# Fitting a minibinder to a C40 family peptidase

The surface this binder covers on its target, a C40 family peptidase, centers on a helix and neighboring strands that offer hydrophobic side chains, bordered by loops rich in charged residues. The binder is an 82-residue miniprotein with three helices. Its opening loop runs along the target, helix 1 lies across the hydrophobic patch, and helix 2 touches the edge.

Target sequence: MKRLEKQLGKPYVRGGISPRRGFDCSGLVVYAYNTVLERKLPRTTRAMFRDRGLKKVARHKLRRGDLVFFRSKARGPADHVGVYLGNDTFIEAPRSGLKIRISNLTNDYWQDHYLGARRILTNEAIL

Starting binder: HEFYPLKPGFTLAMAEDFIDRFLTGMTLIVKLNAIGPDKEAEDRLYSIFEELTAAKTEAERERLKREMEEKLAEARRRLAAQ

Folding the sequences together gives this model.
């Protein structure tokens, strides 16, 4: 566990929302998107997943920038989020204090824990 | 019912471009850290994103976008040299 801290990007920090403090998973998302949005995203992964202002996206229609959501516990709430990069990859801040990394949706763990996807930037965003 | 409107002055295309550049920068940071961490380069790239978030004029945003592109190009050259 501690040996993983040295192998990956920025350290994960609970409640982190900036590079100086590090990121948690939803903090990476809000850091990226709140720059372009007039109204700030919900701070937590669970609130993002439940937010009707974010469009549901089917797995086969994922595109770069879409949010991908996961649960860590069986039958648990959405508690992890990443940003889709294309080609079945996504970038994420892991919860264990590990630095940001690129992960693959085709990996068994991520497939088994996948809950769905949301799109922030849509035609409605310009209205 | 509620969606997330863009900040004044952003088109959908501009916002998508900003997110694409951000994701590209983060991807390159991850790859660079795997071959040889460069904290100064990483910190400057994050600083550029923070300055873009705070920028109030289009001239300042354009200057910062140019600097970001220069830093991304430097990162790509380092990765290609591996």
């Amino acid at each position: 566990m501690k040996r993983l801290e040295k192998q990956l990007g920025k350290p994960y920090v609970r409640g982190g929302i900036s590079p100086r403090r590090g990121f948690d998973c939803s903090g990476l998302v809000v850091y990226a998107y709140n720059t372009v949005l007039e109204r700030k995203l919900p701070r937590t992964t669970r609130a993002m997943f439940r937010d009707r202002g974010l469009k549901k996206v089917a797995r086969h229609k994922l595109r770069r920038g879409d949010l991908v959501f996961f649960r860590s516990k069986a039958r648990g709430p959405a508690d992890h989020v990443g940003v889709y990069l294309g080609n079945d990859t996504f970038i994420e801040a892991p919860r264990s204090g590990l630095k940001i990394r690129i992960s693959n949706l085709t990996n068994d763990y991520w497939q088994d824990h996948y809950l769905g996807a949301r799109r922030i930037l849509t035609n409605e965003a310009i209205l | 019912h509620e969606f997330y409107p863009l900040k004044p002055g952003f088109t959908l295309a501009m916002a998508e471009d900003f997110i694409d550049r951000f994701l590209t920068g983060m991807t390159l940071i991850v790859k660079l850290n795997a071959i040889g961490p460069d904290k100064e380069a990483e910190d400057r790239l994050y600083s550029i994103f923070e300055e873009l978030t705070a920028a109030k004029t289009e001239a300042e945003r354009e200057r910062l976008k140019r600097e970001m592109e220069e830093k991304l190009a430097e990162a790509r050259r380092r990765l290609a040299a591996q």

Every structure and binding outcome here comes from prediction rather than measurement. Each mutant is built from and compared with the parent, meaning the best design so far. Changes are always to the binder, and target residues are identified as such.

## 1. Phe3 to Tyr, Lys39 to Arg, Glu58 to Ser

Is it true that this mutant binds more poorly than the starting design?

Result: No, predicted binding is comparable, and the parent stays.

In the opening loop, Tyr3 keeps the backbone hydrogen bond to target Arg39 and still touches target Glu124, but lets go of the target's Ala125 and Leu127. Positions 39 and 58, in helices 2 and 3, make no lasting contact before or after.

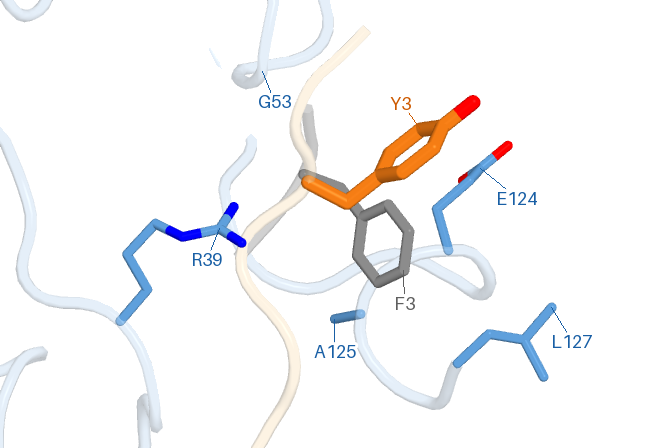
Phe3 to Tyr, with the old side chain in gray, the new in orange, and target residues including Arg39, Glu124 and Ala125 in blue. Only one of the repeated predictions is pictured each time, with dashes for its possible hydrogen bonds; only those that persist from model to model count as bonds in the text.

## 2. Ala34 to Glu, Asp43 to Ala, Glu58 to Pro

True or false: this mutant binds less tightly than the parent?

Result: False; computed binding is roughly equal, so the parent stays.

These positions, one in each helix, have no stable hold on the target in either design, which probably explains the tolerance.

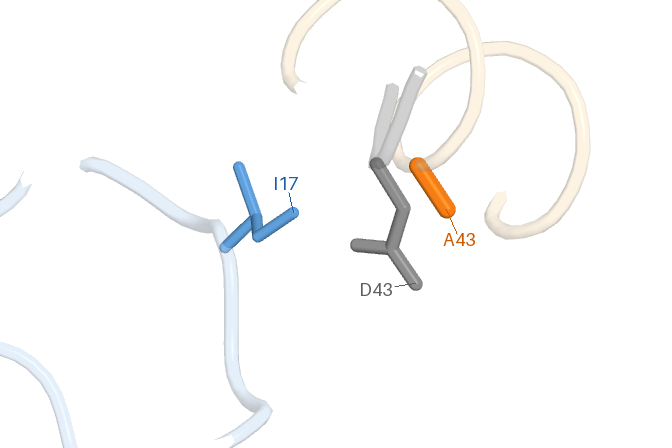
Asp43 to Ala near target Ile17, with the old binder overlaid on the new pose.

## 3. Pro5 to Asn, Leu23 to Asp, Met26 to Ile

What is the call on these changes: keep, cut or indifferent?

Result: Cut; predicted binding is far worse.

In helix 1, Leu23 nestles against the target's Arg64, Val83 and Leu85, whereas Asp23 only grazes that arginine. A carboxylate is costly to strip of water, so it likely suits this greasy patch poorly. Ile26 also loses target Ile100 and the binder shifts, so the blame may be shared.

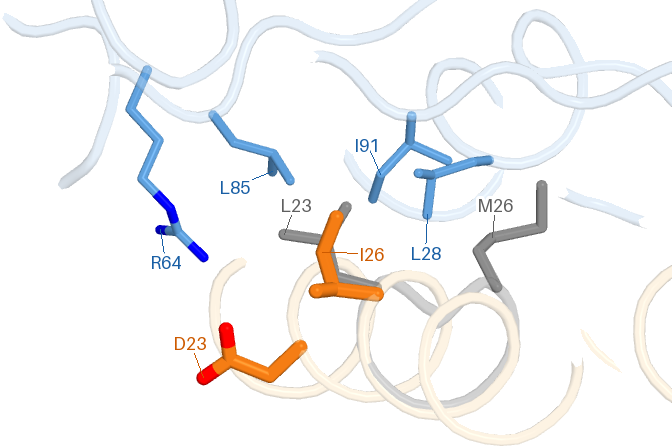
Leu23 to Asp and Met26 to Ile by target Leu28, Arg64, Leu85 and Ile91, with the old binder overlaid on the new pose.

## 4. Tyr4 to Gln, Ile19 to Leu, Asp20 to Tyr

Do these changes hurt or help?

Result: They hurt predicted binding.

In the opening loop, Tyr4 lies among target residues including Leu37, Leu41 and Leu54, and hydrogen bonds to target Asp51. Gln4 merely brushes them. In helix 1, Tyr20 trades the salt bridge with target Arg64 for simple packing, while Leu19 retains its neighbors. The losses at both 4 and 20 could matter.

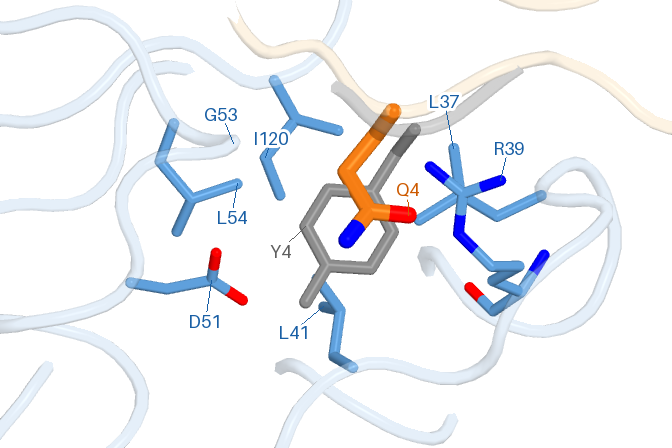
Tyr4 to Gln among target Leu37, Leu41, Asp51 and Leu54.

## 5. Phe3 to Tyr, Phe10 to Ile, Asp17 to Glu

Would a colleague be right to expect poorer binding here?

Result: No, it is predicted to bind more strongly and becomes the parent.

Tyr3 behaves as in mutant 1, Ile10 in the loop rests on target Val36 as Phe10 did, and position 17 in helix 1 still has no regular partner. Binder Leu6 gains contact with target Val36, while binder Phe49 leaves target Tyr31. These small differences do not clearly explain the gain.

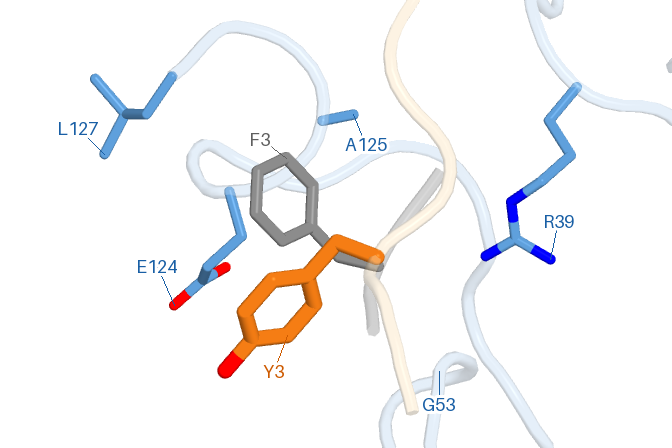
Phe3 to Tyr beside target Arg39, Glu124, Ala125 and Leu127.

## 6. Leu12 to Phe, Phe18 to Asn, Ala54 to Asn

True or false: this mutant binds less tightly than the new parent?

Result: True, modelled binding is weaker.

In helix 1, Phe18 covers the target's Thr35 and Val36, but the smaller, polar Asn18 reaches only the valine. Phe12 adds contact with target Asn123, and position 54 in helix 2 remains unengaged. Reduced hydrophobic cover is a plausible cause, as are contacts lost along the binder's opening loop.

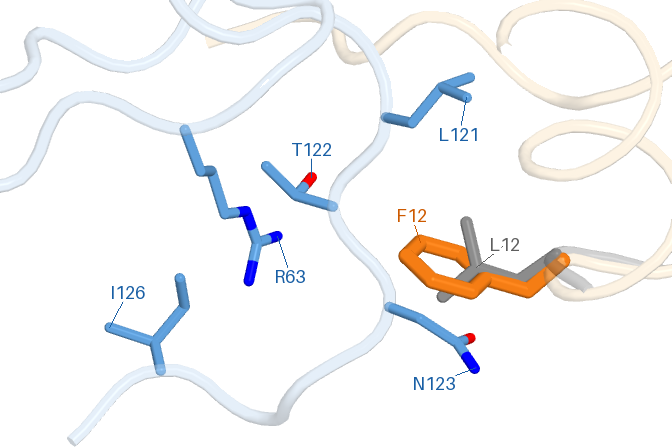
Leu12 to Phe near target Leu121, Thr122 and Asn123.

## 7. Pro5 to Ser, Ile10 to Tyr, Glu50 to Ser

Keep, cut or indifferent?

Result: Cut; computed binding worsens.

Ser5 adds a hydrogen bond to target Glu38, and Tyr10 still meets target Val36. In helix 2, however, Ser50 gives up a salt bridge with target Arg20. Proline restricts backbone motion, so its removal may also loosen the loop, where Tyr3 loses its bond to target Arg39.

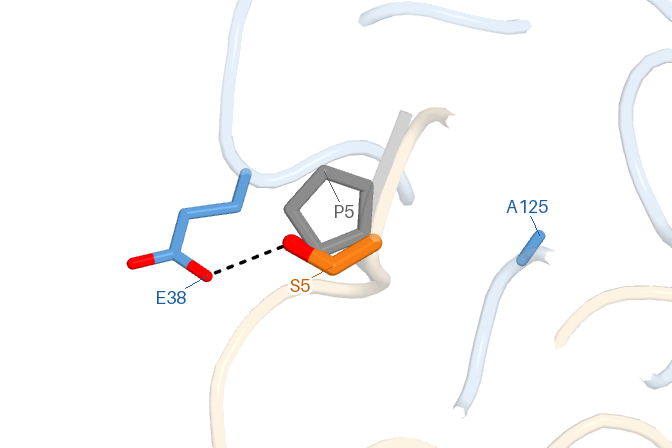
Pro5 to Ser beside target Glu38 and Ala125.

## 8. His1 to Met, Pro5 to Lys, Thr24 to Asp

Does this combination help or hurt?

Result: It hurts, according to the prediction.

Thr24 in helix 1 hydrogen bonds to target Arg64, yet Asp24 hardly reaches it despite the complementary charge. Met1 largely loses the contact His1 has with target Arg52. Lys5 preserves the backbone bond to target Glu38, though proline's stiffness may again be missed.

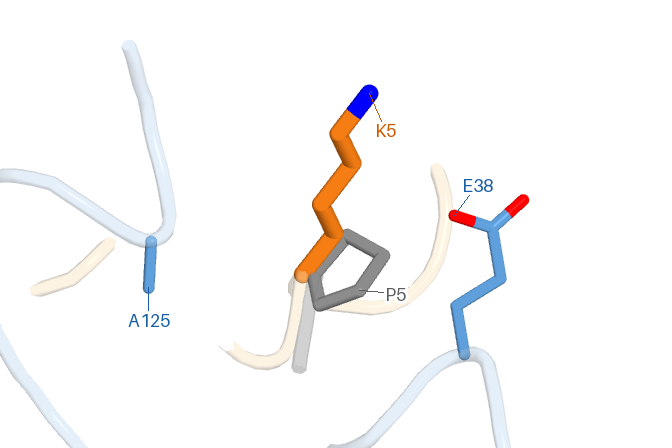
Pro5 to Lys beside target Glu38 and Ala125.

## 9. Tyr3 to His, Leu6 to Ile, Ala54 to Thr

Is it true that this mutant binds more poorly than the parent?

Result: Yes, that is the prediction.

In the loop, Leu6 touches the target's Val36, Ala125 and Ile126, with a backbone bond to the alanine. Ile6 exchanges all this for contact with target Leu121. His3 loses target Glu124, and Thr54 has no steady partner. A weaker hold on the target's C-terminal helix may contribute, but no change is isolated.

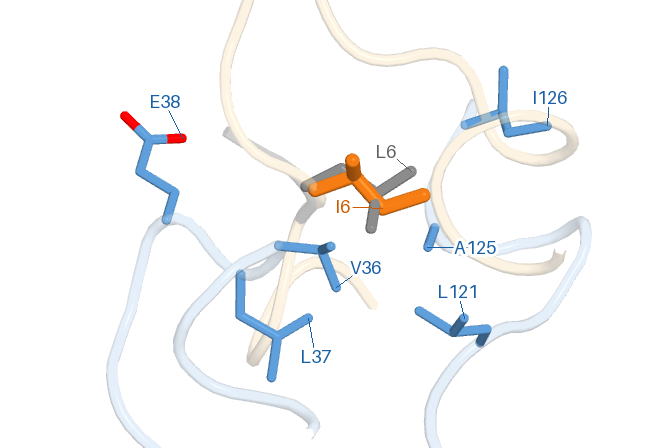
Leu6 to Ile among target Val36, Leu121, Ala125 and Ile126.

## 10. Tyr3 to Pro, Phe18 to Tyr, Asp43 to Ala

True or false: these changes loosen binding?

Result: True, predicted binding is less tight.

Pro3 and Tyr18 keep the old contacts and add target Ala125 and Leu8, respectively. Ala43 loses only a glancing touch on target Arg20. The changed residues offer little explanation, although elsewhere binder Glu42 loses its salt bridge with target Lys99 and binder Tyr46 leaves target Pro19.

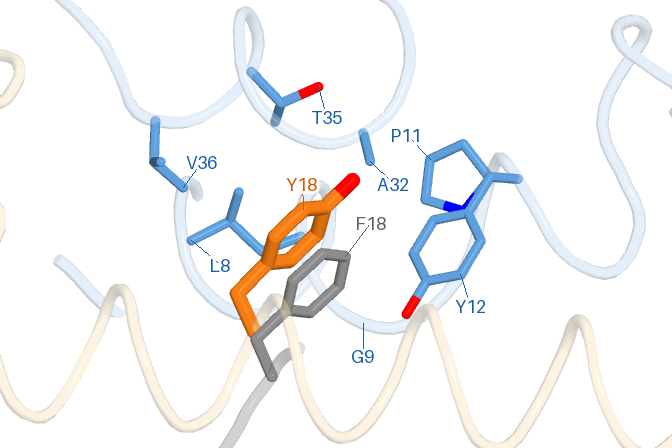
Phe18 to Tyr near target Leu8, Thr35 and Val36.

## 11. Phe18 to Val, Ile19 to Ala, Asp43 to Ala

Should these changes be kept or cut, or do they make no difference?

Result: Cut; modelled binding worsens.

Both helix 1 side chains shrink: Val18 no longer reaches target Thr35, and Ala19 no longer reaches target Ala32. Since Asp43 to Ala is tolerated in mutant 2, thinner packing against the target helix is the likelier cause.

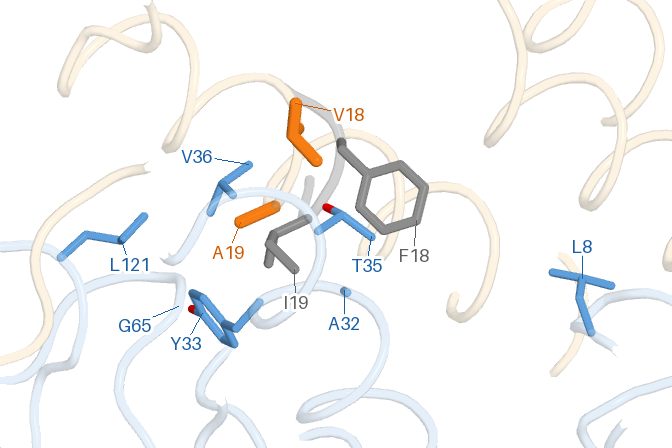
Phe18 to Val and Ile19 to Ala facing target Ala32, Tyr33, Thr35 and Val36.

## 12. Lys7 to Glu, Asp20 to Trp, Val30 to Tyr

Do these changes hurt or help?

Result: They hurt predicted binding badly.

Trp20 leans on target Arg64 but cannot replace aspartate's salt bridge. In the loop, Glu7 gains a salt bridge with target Lys40 while losing a hydrogen bond to the backbone of target Thr35. Tyr30 loses target Ile91. The binder shifts, perhaps to accommodate the bulky rings on helix 1.

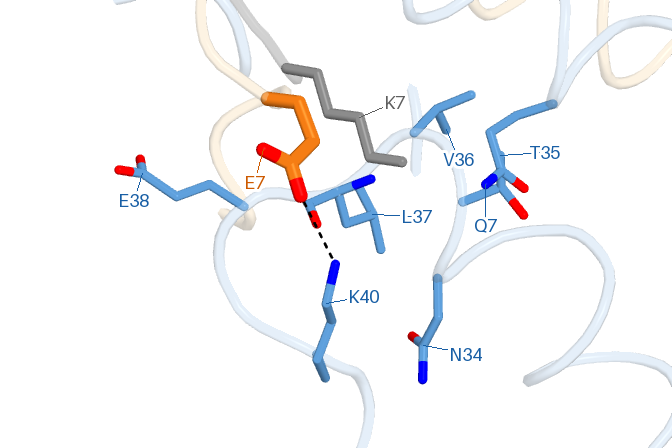
Lys7 to Glu near target Thr35, Val36, Glu38 and Lys40.

## 13. Tyr3 to Asn, Leu23 to Ile, Tyr46 to Arg

A colleague expects this mutant to bind more poorly; does the prediction agree?

Result: Yes, computed binding is weaker.

Ile23 remains hydrophobic but misses target Leu85, suggesting that shape matters here too. In helix 2, Arg46 gives up the tyrosine's packing and hydrogen bond with target Pro19. Asn3 only skims the target, so several regions lose contact together.

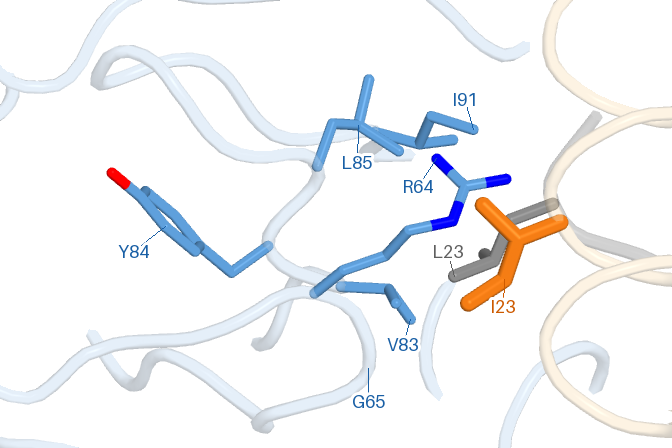
Leu23 to Ile by target Arg64, Val83 and Leu85.

## 14. Tyr3 to Ile, Tyr4 to Lys, Leu6 to Val

True or false: this mutant binds less tightly than the parent?

Result: False; predicted binding is roughly equal, and the parent stays.

Ile3 loses the backbone bond to target Arg39, Val6 makes only faint contact, and Lys4 sheds most of the tyrosine's packing. However, Lys4 forms a salt bridge with target Asp51, the tyrosine's hydrogen bond partner. That charge pair may offset the losses.

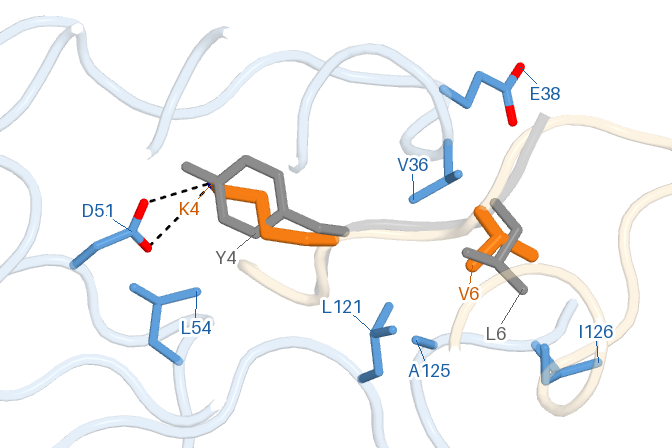
Tyr4 to Lys and Leu6 to Val near target Val36, Asp51, Leu54 and Ala125.

## 15. His1 to Glu, Ile19 to Tyr, Leu23 to His

What is the call: keep, cut or indifferent?

Result: Cut; modelled binding is much worse.

His23 hydrogen bonds to target Arg64 but loses target Val83. The larger Tyr19 leaves target Ala32 for the target's Gly65 and Leu121, and Glu1 loses target Arg52. As in mutant 3, a polar residue at 23 accompanies a large drop, consistent with a site that prefers hydrocarbon.

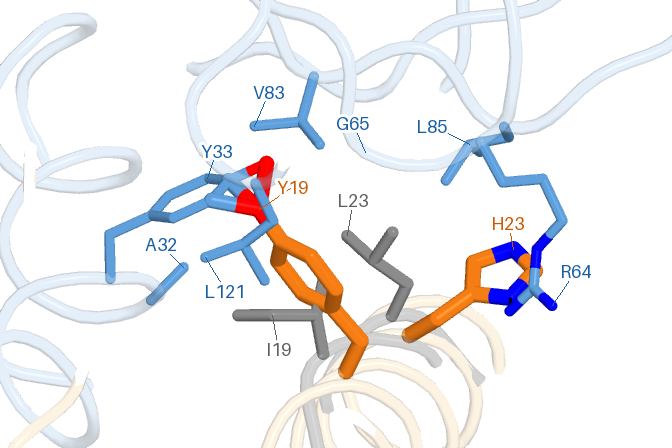
Leu23 to His and Ile19 to Tyr among target Ala32, Tyr33, Arg64, Val83 and Leu85.

## 16. Glu2 to Lys, Pro8 to Lys, Asp20 to Ala

Does this set help or hurt?

Result: It hurts computed binding.

Lys2 forfeits the loop's salt bridge with target Arg39, and Ala20 forfeits the one with target Arg64, keeping only its backbone bond. Loop position 8 scarcely meets target Glu38 either way. Removing the acidic partners of these arginines is the likely cost.

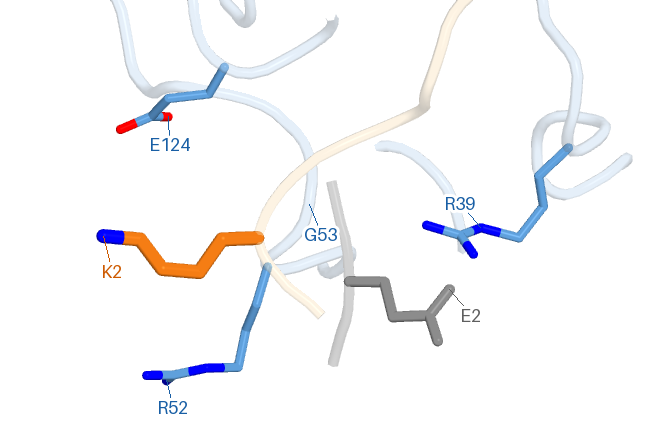
Glu2 to Lys near target Arg39, Arg52 and Gly53.

## 17. Tyr4 to Ile, Leu12 to Ser, Tyr46 to Glu

Is it true that these changes make for poorer binding?

Result: Yes, predicted binding falls.

Ile4 retains some packing, but its side chain cannot bond to target Asp51 as tyrosine and lysine do. Ser12 swaps target Leu121 and Thr122 for target Ile126, and Glu46 loses target Pro19 and Arg20. Any of these losses could contribute.

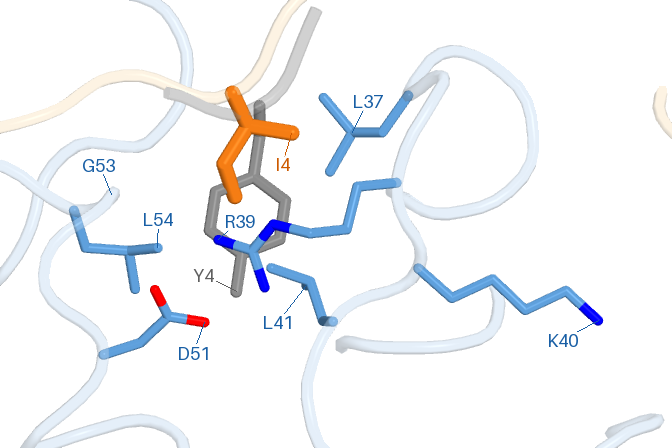
Tyr4 to Ile among target Leu37, Arg39, Asp51 and Leu54.

## 18. Lys39 to Arg, Ala41 to Phe, Ala59 to Glu

True or false: this mutant binds less tightly than the parent?

Result: False; it is predicted to bind more tightly and becomes the parent.

The changed residues do not explain why. Phe41 in helix 2 and Glu59 in helix 3 make no lasting contact, and Arg39 sits near the like charge of target Lys99, whose salt bridge with binder Glu42 disappears. The benefit may be indirect: binder Tyr46 gains packing against target Phe23 and Tyr31, and binder Glu50 hydrogen bonds to the latter.

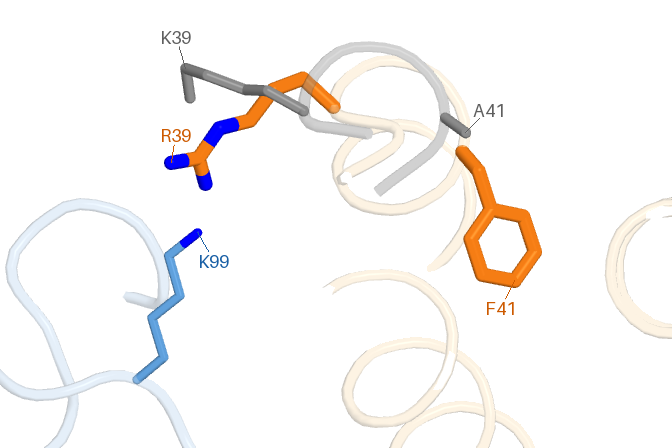
Lys39 to Arg and Ala41 to Phe with target Lys99, the old binder overlaid on the new pose.

## The best design

Mutant 18 is the best overall and is predicted to bind better than the starting design. It carries Phe3 to Tyr, Phe10 to Ile and Asp17 to Glu from mutant 5, plus Lys39 to Arg, Ala41 to Phe and Ala59 to Glu.

Final binder: HEYYPLKPGITLAMAEEFIDRFLTGMTLIVKLNAIGPDREFEDRLYSIFEELTAAKTEEERERLKREMEEKLAEARRRLAAQ

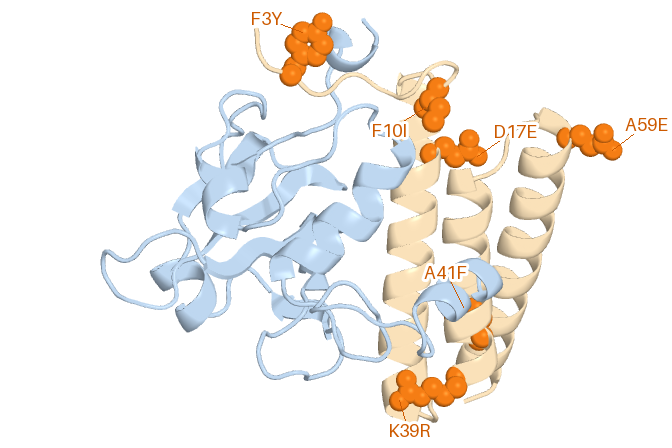
The final complex, with the target in pale blue, the binder in pale orange, and side chains that differ from the start as orange spheres.

## What this target wants

Because the changes come in groups, lessons about single positions are inferences. The predictions favor a well-fitted hydrophobic face on helix 1: Phe18 and Ile19 against the target helix, and Leu23 on target Val83 and Leu85. Every mutant altering these fares worse. Beside that face, they favor Asp20 and Thr24 as polar partners for target Arg64.

In the opening loop, they favor proline at 5 and a side chain at 4 that can bond to target Asp51, either tyrosine or possibly lysine. On helix 2, they favor the aromatic Tyr46 over a charged replacement.

The changes to avoid most are those that accompany the largest predicted losses: polar or charged residues at 23, and bulky rings at 19, 20 or 30.